Client: The target is a fervidolysin-like N-terminal prodomain domain-containing protein from the Parcubacteria group.

Target sequence: MPTPNGWVSGDVIIFFKKNISEERIKTIISEFWLQIVSSPESPGGMYWLEVPPGTEQEWISRLNNLAEVDQAYPNKYLEEQ

Starting antibody Fv: VH: EVQLQQSGPELVKPGASVKMSCKASGYTSTGYQYHWNKQSHGKSLEWIGYIIPLIDMTGYNHKFKGKATLTVDKSSSTAYMDVRTLTSEDSAVYYCGRGESDDFDYWGQGTTLTVSS VL: DVLMTQTPLSLPVSLGDQASISCRSSQTVLSKTGISLLEWYLQKPGQSPKLLIYKASNRASGVPDRFSGSGSGTDFTLKISRVEAEDLGVYYCFQGYFWPYTFGGGTKLEIK

Backbone model:
């Protein structure tokens, strides 16, 4: 269900900096009151969060300013790989 | 034990603004979000918005955009809501809330706002 | 905005009765992980609301087991197996999936 921009509605993808523990990451995410759709099997991997539809850009912008976050971005059809 | 203490009742004239507070103490997490809700006398609750201190993010119910402004002072663990351009329709009890986990939530005691000419 | 419709608006009961309260959302509040982001609150007279049920069916800490929630997607039910005096008040459902988050209109549980 892509948006007009090719973004998957309600999806935010996050990579945390390598030195941030899984325990700290889960604590941070729990403070957002968001559902974790997928978490990585190994440290430094991808977290996929669900946000309220239509709020993706605000979440991405704010998450990218968090010191523990390496990069947050929209989920765009990256699946062909 | 988490407690949310809200500021006392307010009696104000139309056209004024009011700033009410919600002080958190005893919390186990420093970045959990604050929510604000309005309850007019004899009516249901309306969600006003939230503030997430960890990332300085606010979100507003469109019905309250421009009417309410949410801020937080992280050093004192105090959330604030400023309600401007008051009318009688703003008379209500205002609650702050903060969740610590799925099976716990904390609500302040409410701040009664009466807008009277 | 998602409309949360509660029925009945008023529910008179005798102590010891079973009570059943319905909440319907105008859109599904089911997350991508299969969780319905639906909560139930009780507001006793003169008090702040208190969480009873989260994620449609989970009792919050300290809530008696006579309270149970069920349903998924758009249709939800709160049941009280044996009503006690302390259960009287107004019950609200709440959806936390779509922004803005919205409450139902309330169901007043009262004696009679």
């Amino acid at each position: 269900m892509p948006t007009p921009n090719g973004w998957v509605s309600g999806d935010v993808i996050i990579f945390f900096k390598k030195n941030i523990s899984e325990e700290r990451i889960k604590t941070i995410i729990s403070e957002f009151w968001l559902q974790i759709v997928s978490s990585p099997e190994s440290p430094g991997g991808m977290y996929w969060l669900e946000v309220p539809p239509g709020t993706e850009q605000e979440w991405i912008s704010r998450l990218n300013n968090l010191a523990e976050v390496d990069q947050a971005y929209p989920n765009k059809y990256l699946e062909e790989q | 034990e988490v407690q949310l203490q809200q500021s006392g009742p307010e009696l104000v004239k139309p056209g004024a603004s009011v700033k009410m507070s919600c002080k958190a103490s005893g919390y186990t997490s420093t970045g959990y979000q604050y929510h604000w809700n309005k309850q007019s006398h004899g009516k249901s609750l309306e969600w006003i918005g939230y503030i997430i201190p960890l990332i300085d993010m606010t979100g507003y119910n469109h019905k309250f955009k421009g009417k309410a402004t949410l801020t937080v002072d992280k050093s004192s663990s105090t959330a604030y809501m400023d309600v401007r351009t008051l009318t009688s329709e703003d008379s209500a009890v205002y609650y702050c809330g903060r969740g610590e986990s799925d099976d716990f939530d904390y609500w302040g005691q409410g701040t009664t706002l009466t807008v009277s000419s | 905005d998602v409309l949360m419709t509660q029925t009945p608006l008023s529910l008179p009961v005798s102590l010891g009765d079973q009570a059943s309260i319905s909440c319907r959302s105008s859109q599904t509040v089911l997350s991508k992980t299969g969780i319905s982001l639906l909560e139930w609150y009780l507001q006793k007279p003169g008090q702040s609301p208190k969480l009873l049920i989260y994620k449609a069916s989970n009792r919050a800490s300290g809530v008696p087991d006579r309270f149970s929630g069920s349903g998924s997607g758009t249709d939800f039910t709160l049941k009280i197996s044996r009503v006690e005096a302390e259960d009287l008040g107004v019950y609200y459902c709440f959806q936390g999936y779509f922004w803005p988050y919205t409450f139902g209109g309330g169901t007043k549980l009262e004696i009679k």

Consultant: All structures and binding effects discussed here are computed predictions rather than measurements.

Client: Numbering each chain sequentially, what does VL T33->I do?

Consultant: Its predicted effect is neutral, so the starting design remains the incumbent. Threonine in CDR-L1 rests against target V37. Isoleucine also reaches target Q35, to no evident benefit.

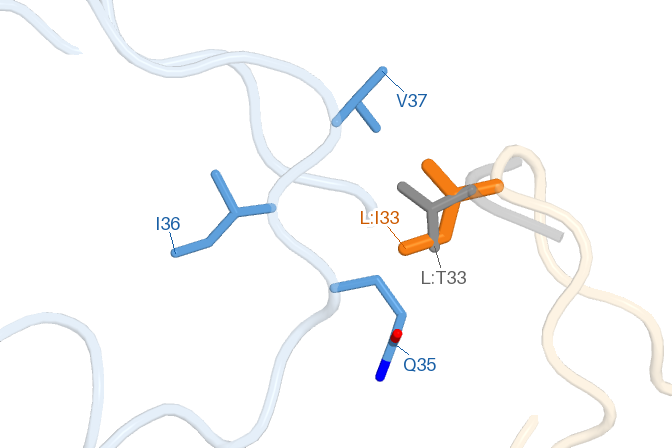
VL T33->I near target Q35, I36 and V37, with the old side chain gray, the new one orange and the target blue. Here and below, any dashes link polar atoms that lie close in one sampled model; some don't hold up in repeat predictions, and the text doesn't count them.

Client: And VL G96->Y?

Consultant: The predicted effect is positive, and this mutant becomes the incumbent. Glycine in CDR-L3 has no stable target contact, whereas tyrosine lies against target W33, joined by VL Y101. Covering that large aromatic ring probably explains the gain.

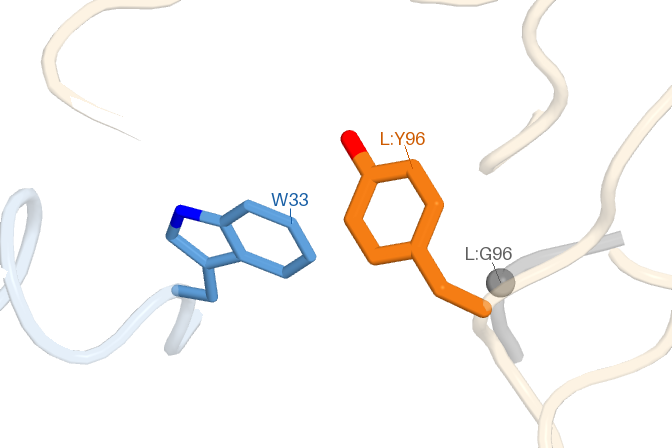
VL G96->Y beside target W33.

Client: What about VL T33->F?

Consultant: Strongly negative in the prediction. Threonine touches target V37, but the mutant cannot be placed reliably. Since isoleucine is tolerated, a rigid ring may be too bulky here.

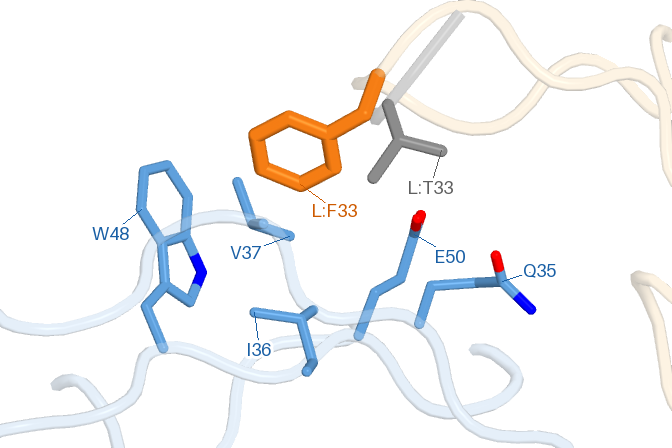
VL T33->F overlaid on the earlier pose, near target Q35, V37 and W48.

Client: VH S29->Y + VH G31->I + VH Q33->H + VL F98->L?

Consultant: Together their predicted effect is negative. The original VH residues hydrogen-bond to target E31, VH Q33 also to the target F32 backbone, and VL F98 meets target P53. Those contacts may suffer, but the new pose is uncertain and no mutation can be singled out.

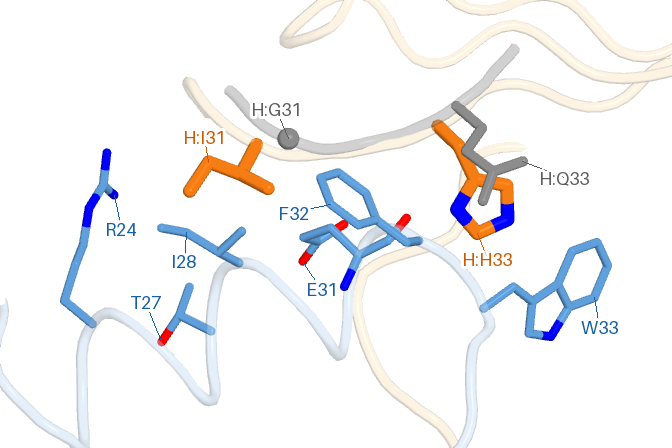
VH Q33->H and VH G31->I near target E31, F32 and W33.

Client: How does VH M57->L + VL T33->E + VL Y96->P + VL Y97->I fare?

Consultant: It has a large negative predicted effect. The replaced residues contact target W59, V37, W33 and E50 respectively, so several patches change at once. With no dependable pose, the cause stays unresolved.

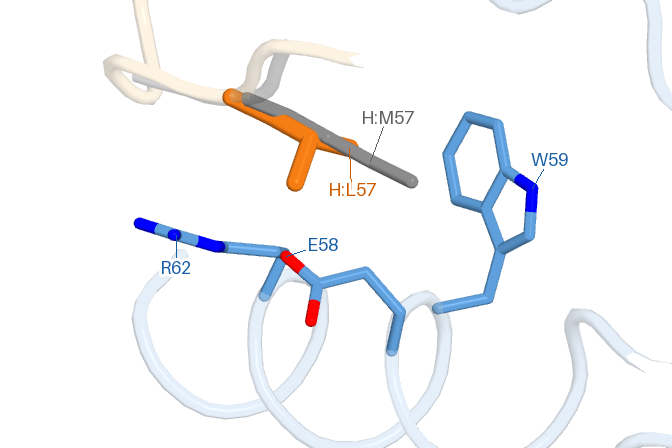
VH M57->L overlaid on the earlier pose, near target E58, W59 and R62.

Client: VH I52->P + VL T33->I + VL Y96->F + VL Y97->L?

Consultant: The prediction is negative. VH P52 keeps target F32 but loses W59, and VL L97 cannot make tyrosine's hydrogen bond to target E50. The other two retain their partners, while CDR-H1 loses its hydrogen bonds to target E31. Any of these losses could contribute.

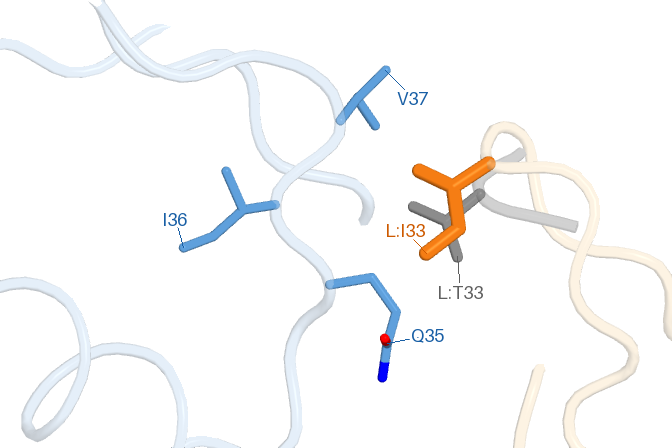
VL T33->I beside target Q35, I36 and V37.

Client: What happens with VH G99->V + VH S101->G + VL T33->V + VL I35->T?

Consultant: The predicted effect is positive, and all four carry forward. In CDR-H3, VH V99 presses against target W33, which glycine only grazes, and VH G101 adds a backbone hydrogen bond to it. The VL contacts hardly change. This suggests target W33 matters again, though no mutation is isolated.

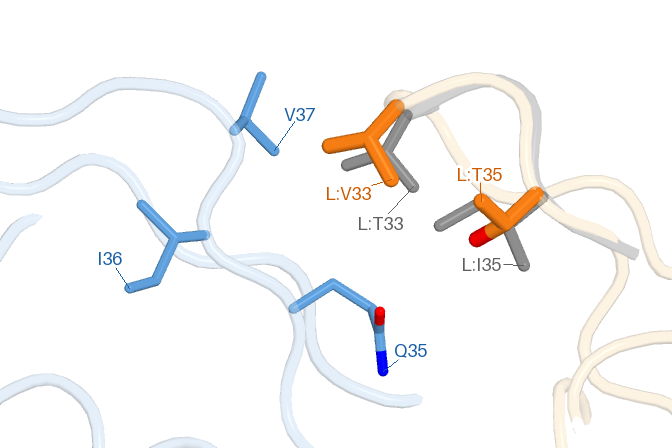
VL T33->V and VL I35->T near target Q35, I36 and V37.

Client: And VH F104->L?

Consultant: A positive predicted effect makes this the incumbent. Neither side chain steadily touches the target from this CDR-H3 position, so the contacts do not explain the gain.

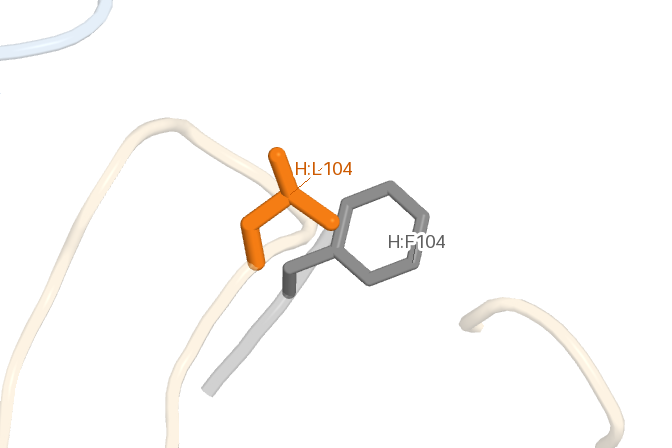
VH F104->L, with no target residue close enough to draw.

Client: VH E100->H + VH G101->D + VL W99->L?

Consultant: The set is predicted to be positive and is kept. The mutated VH positions have little target contact before or after, and the smaller VL L99 keeps target T55 while releasing P52. Elsewhere, target W33 gains hydrogen bonds from VH D102 and VL Y96, plus packing from VH L104. The benefit may come from the loops settling around it.

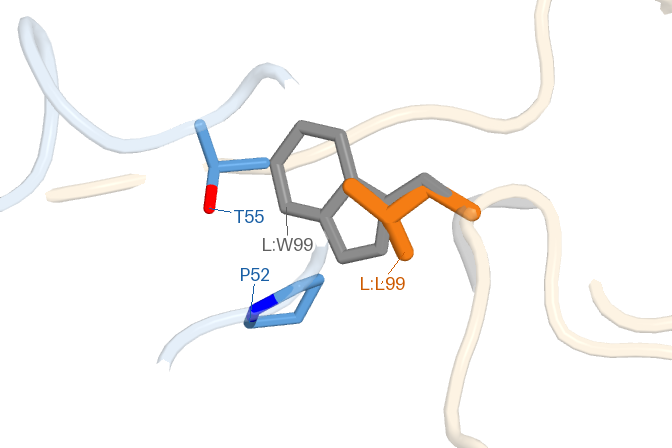
VL W99->L near target P52 and T55.

Client: What does VH Y32->F do?

Consultant: Essentially nothing to predicted binding, so tyrosine stays. Either CDR-H1 ring merely brushes target E31. Hydrogen bonds gained elsewhere may offset contacts lost at target W33.

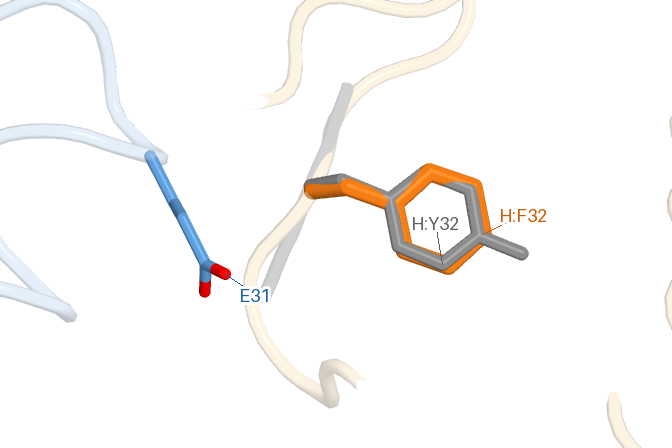
VH Y32->F beside target E31.

Client: And VL K32->R?

Consultant: Its predicted effect is negative. Arginine preserves this CDR-L1 lysine's salt bridge to target D11 and hydrogen bonds to target S9 and E50, but loses contact with target V37. The site seems to suit lysine's slimmer shape as well as its charge.

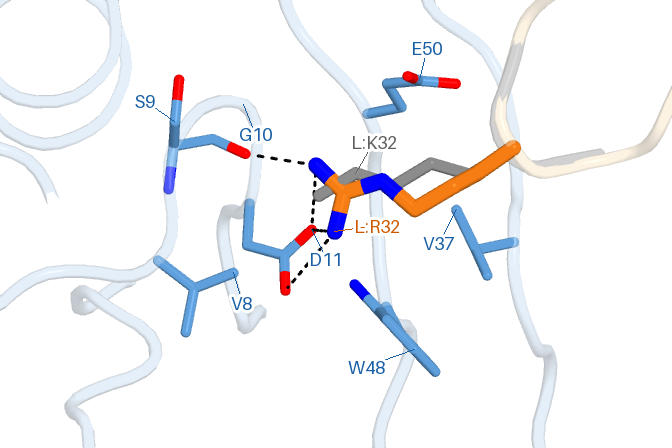
VL K32->R among target S9, D11, V37 and E50.

Client: VH Y32->H?

Consultant: The prediction is neutral, and the incumbent stands. Histidine, like tyrosine, only skims target E31, suggesting that this side chain contributes little.

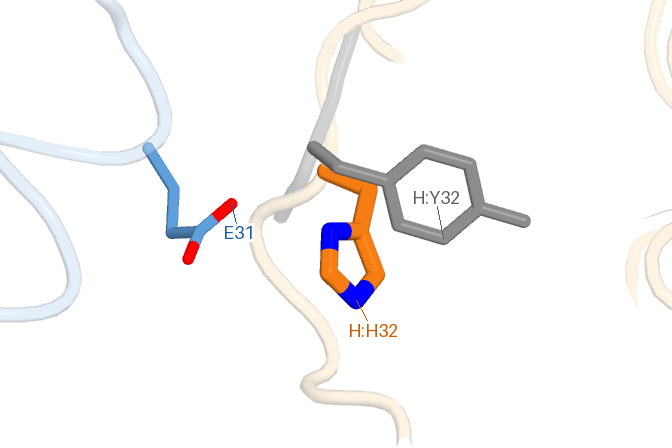
VH Y32->H beside target E31.

Client: How about VH Q33->V + VL K55->Y?

Consultant: The pair has a negative predicted effect. Tyrosine in CDR-L2 turns a glancing contact with target Q35 into packing and a hydrogen bond. Valine touches target F32 but cannot replace glutamine's hydrogen bond to its backbone, and VL Y96 loses its bond to target W33. The losses may outweigh the gain.

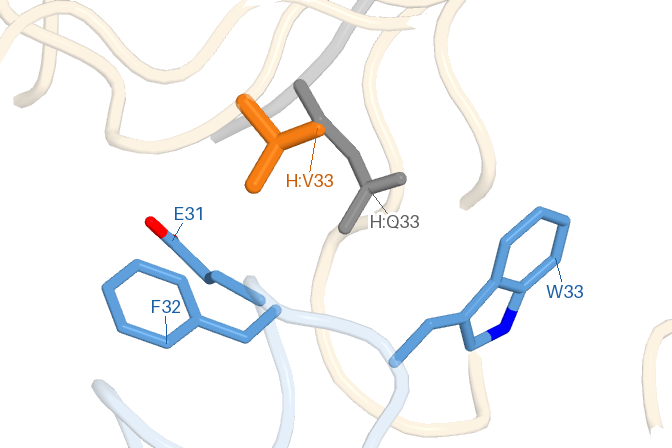
VH Q33->V near target E31, F32 and W33.

Client: VH G31->K + VH M57->F + VH L104->Y + VL Y96->F?

Consultant: The predicted effect is strongly negative. In the incumbent, VH L104 and VL Y96 flank target W33, and VH M57 lies along the helix bearing target W59. Larger VH side chains might crowd the interface, but there is no trustworthy pose to confirm that.

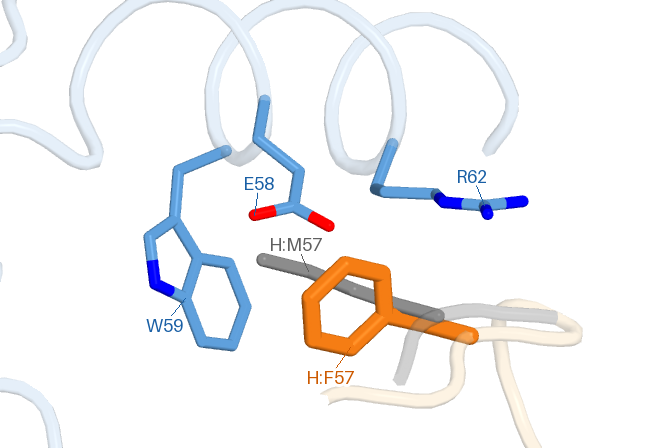
VH M57->F near target E58, W59 and R62.

Client: And VH M57->Y alone?

Consultant: It comes out negative in the prediction. Tyrosine keeps this CDR-H2 methionine's contacts with target E58, W59 and R62, and even adds a hydrogen bond to the glutamate, while VL Y96 loses its bond to target W33. Flexible methionine may fit the helix better than a ring does.

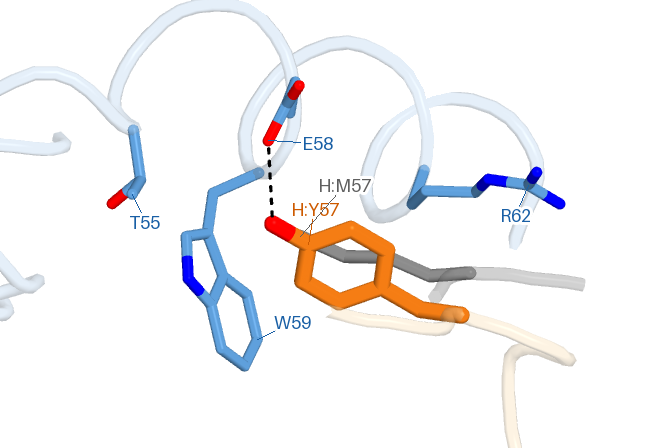
VH M57->Y near target E58, W59 and R62.

Client: VL L99->Y?

Consultant: A negative effect is predicted. Tyrosine reaches target P52 as well as T55, but target W33 loses VH L104 packing and its hydrogen bonds with VH D102 and VL Y96. Those are also absent with tryptophan here, so a ring at this CDR-L3 position may disturb the neighboring loops.

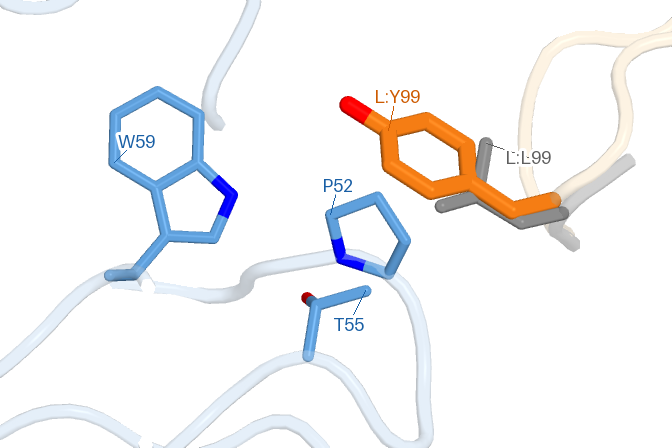
VL L99->Y near target P52, T55 and W59.

Client: What about VH D103->K + VL Y97->K?

Consultant: The predicted effect is positive, and both join the incumbent. VH position 103 still only grazes target W33, and VL K97 gives up tyrosine's hydrogen bond to target E50 and most of its packing. VL E39, K55 and Y101 gain contacts with target W33, Q35 and P52 respectively. Added positive charge may suit this acidic surface, although neither lysine forms a salt bridge. VL Y96 loses its hydrogen bond here too, so that bond appears dispensable.

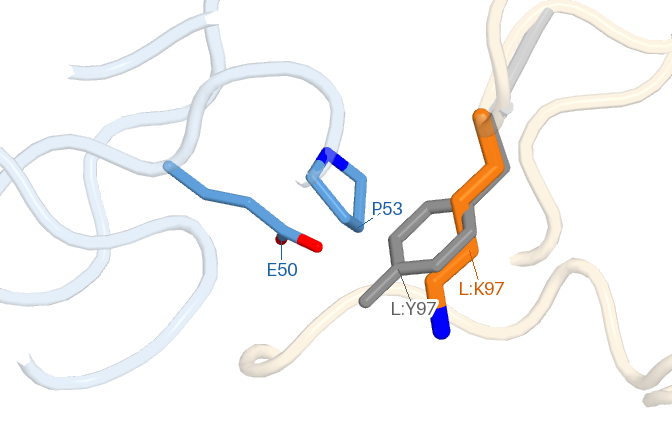
VL Y97->K near target E50 and P53.

Client: Which design is best overall?

Consultant: That last mutant, predicted to be far better than the start. It carries VH G99->V + E100->H + S101->D + D103->K + F104->L, and VL T33->V + I35->T + G96->Y + Y97->K + W99->L.

Final sequence: VH: EVQLQQSGPELVKPGASVKMSCKASGYTSTGYQYHWNKQSHGKSLEWIGYIIPLIDMTGYNHKFKGKATLTVDKSSSTAYMDVRTLTSEDSAVYYCGRVHDDKLDYWGQGTTLTVSS VL: DVLMTQTPLSLPVSLGDQASISCRSSQTVLSKVGTSLLEWYLQKPGQSPKLLIYKASNRASGVPDRFSGSGSGTDFTLKISRVEAEDLGVYYCFQYKFLPYTFGGGTKLEIK

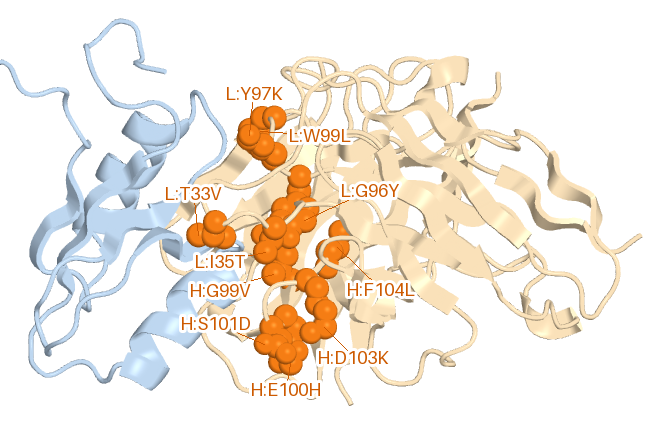
The final complex, with the target pale blue, the binder pale orange and side chains that differ from the start as orange spheres.

Client: What does this target want from a binder?

Consultant: The predictions favor enclosing target W33, with an aromatic ring at VL Y96 and aliphatic side chains at VH V99 and L104, supported by VH H35 and VL F94 and Y101. Hydrophobic VH I52, L54, I55 and M57 cover the helical patch around target F32 and W59. The polar anchors are VH Q33, bonding to the target F32 backbone, and VL K32, pairing with target D11. Lysines at VH 103 and VL 97 are favored as a pair.

They also favor a compact branched residue at VL 33, leucine at VL 99 and methionine at VH 57, so avoid aromatic rings at those positions, along with arginine at VL 32. An extra local contact is often not worth having when contacts elsewhere are lost.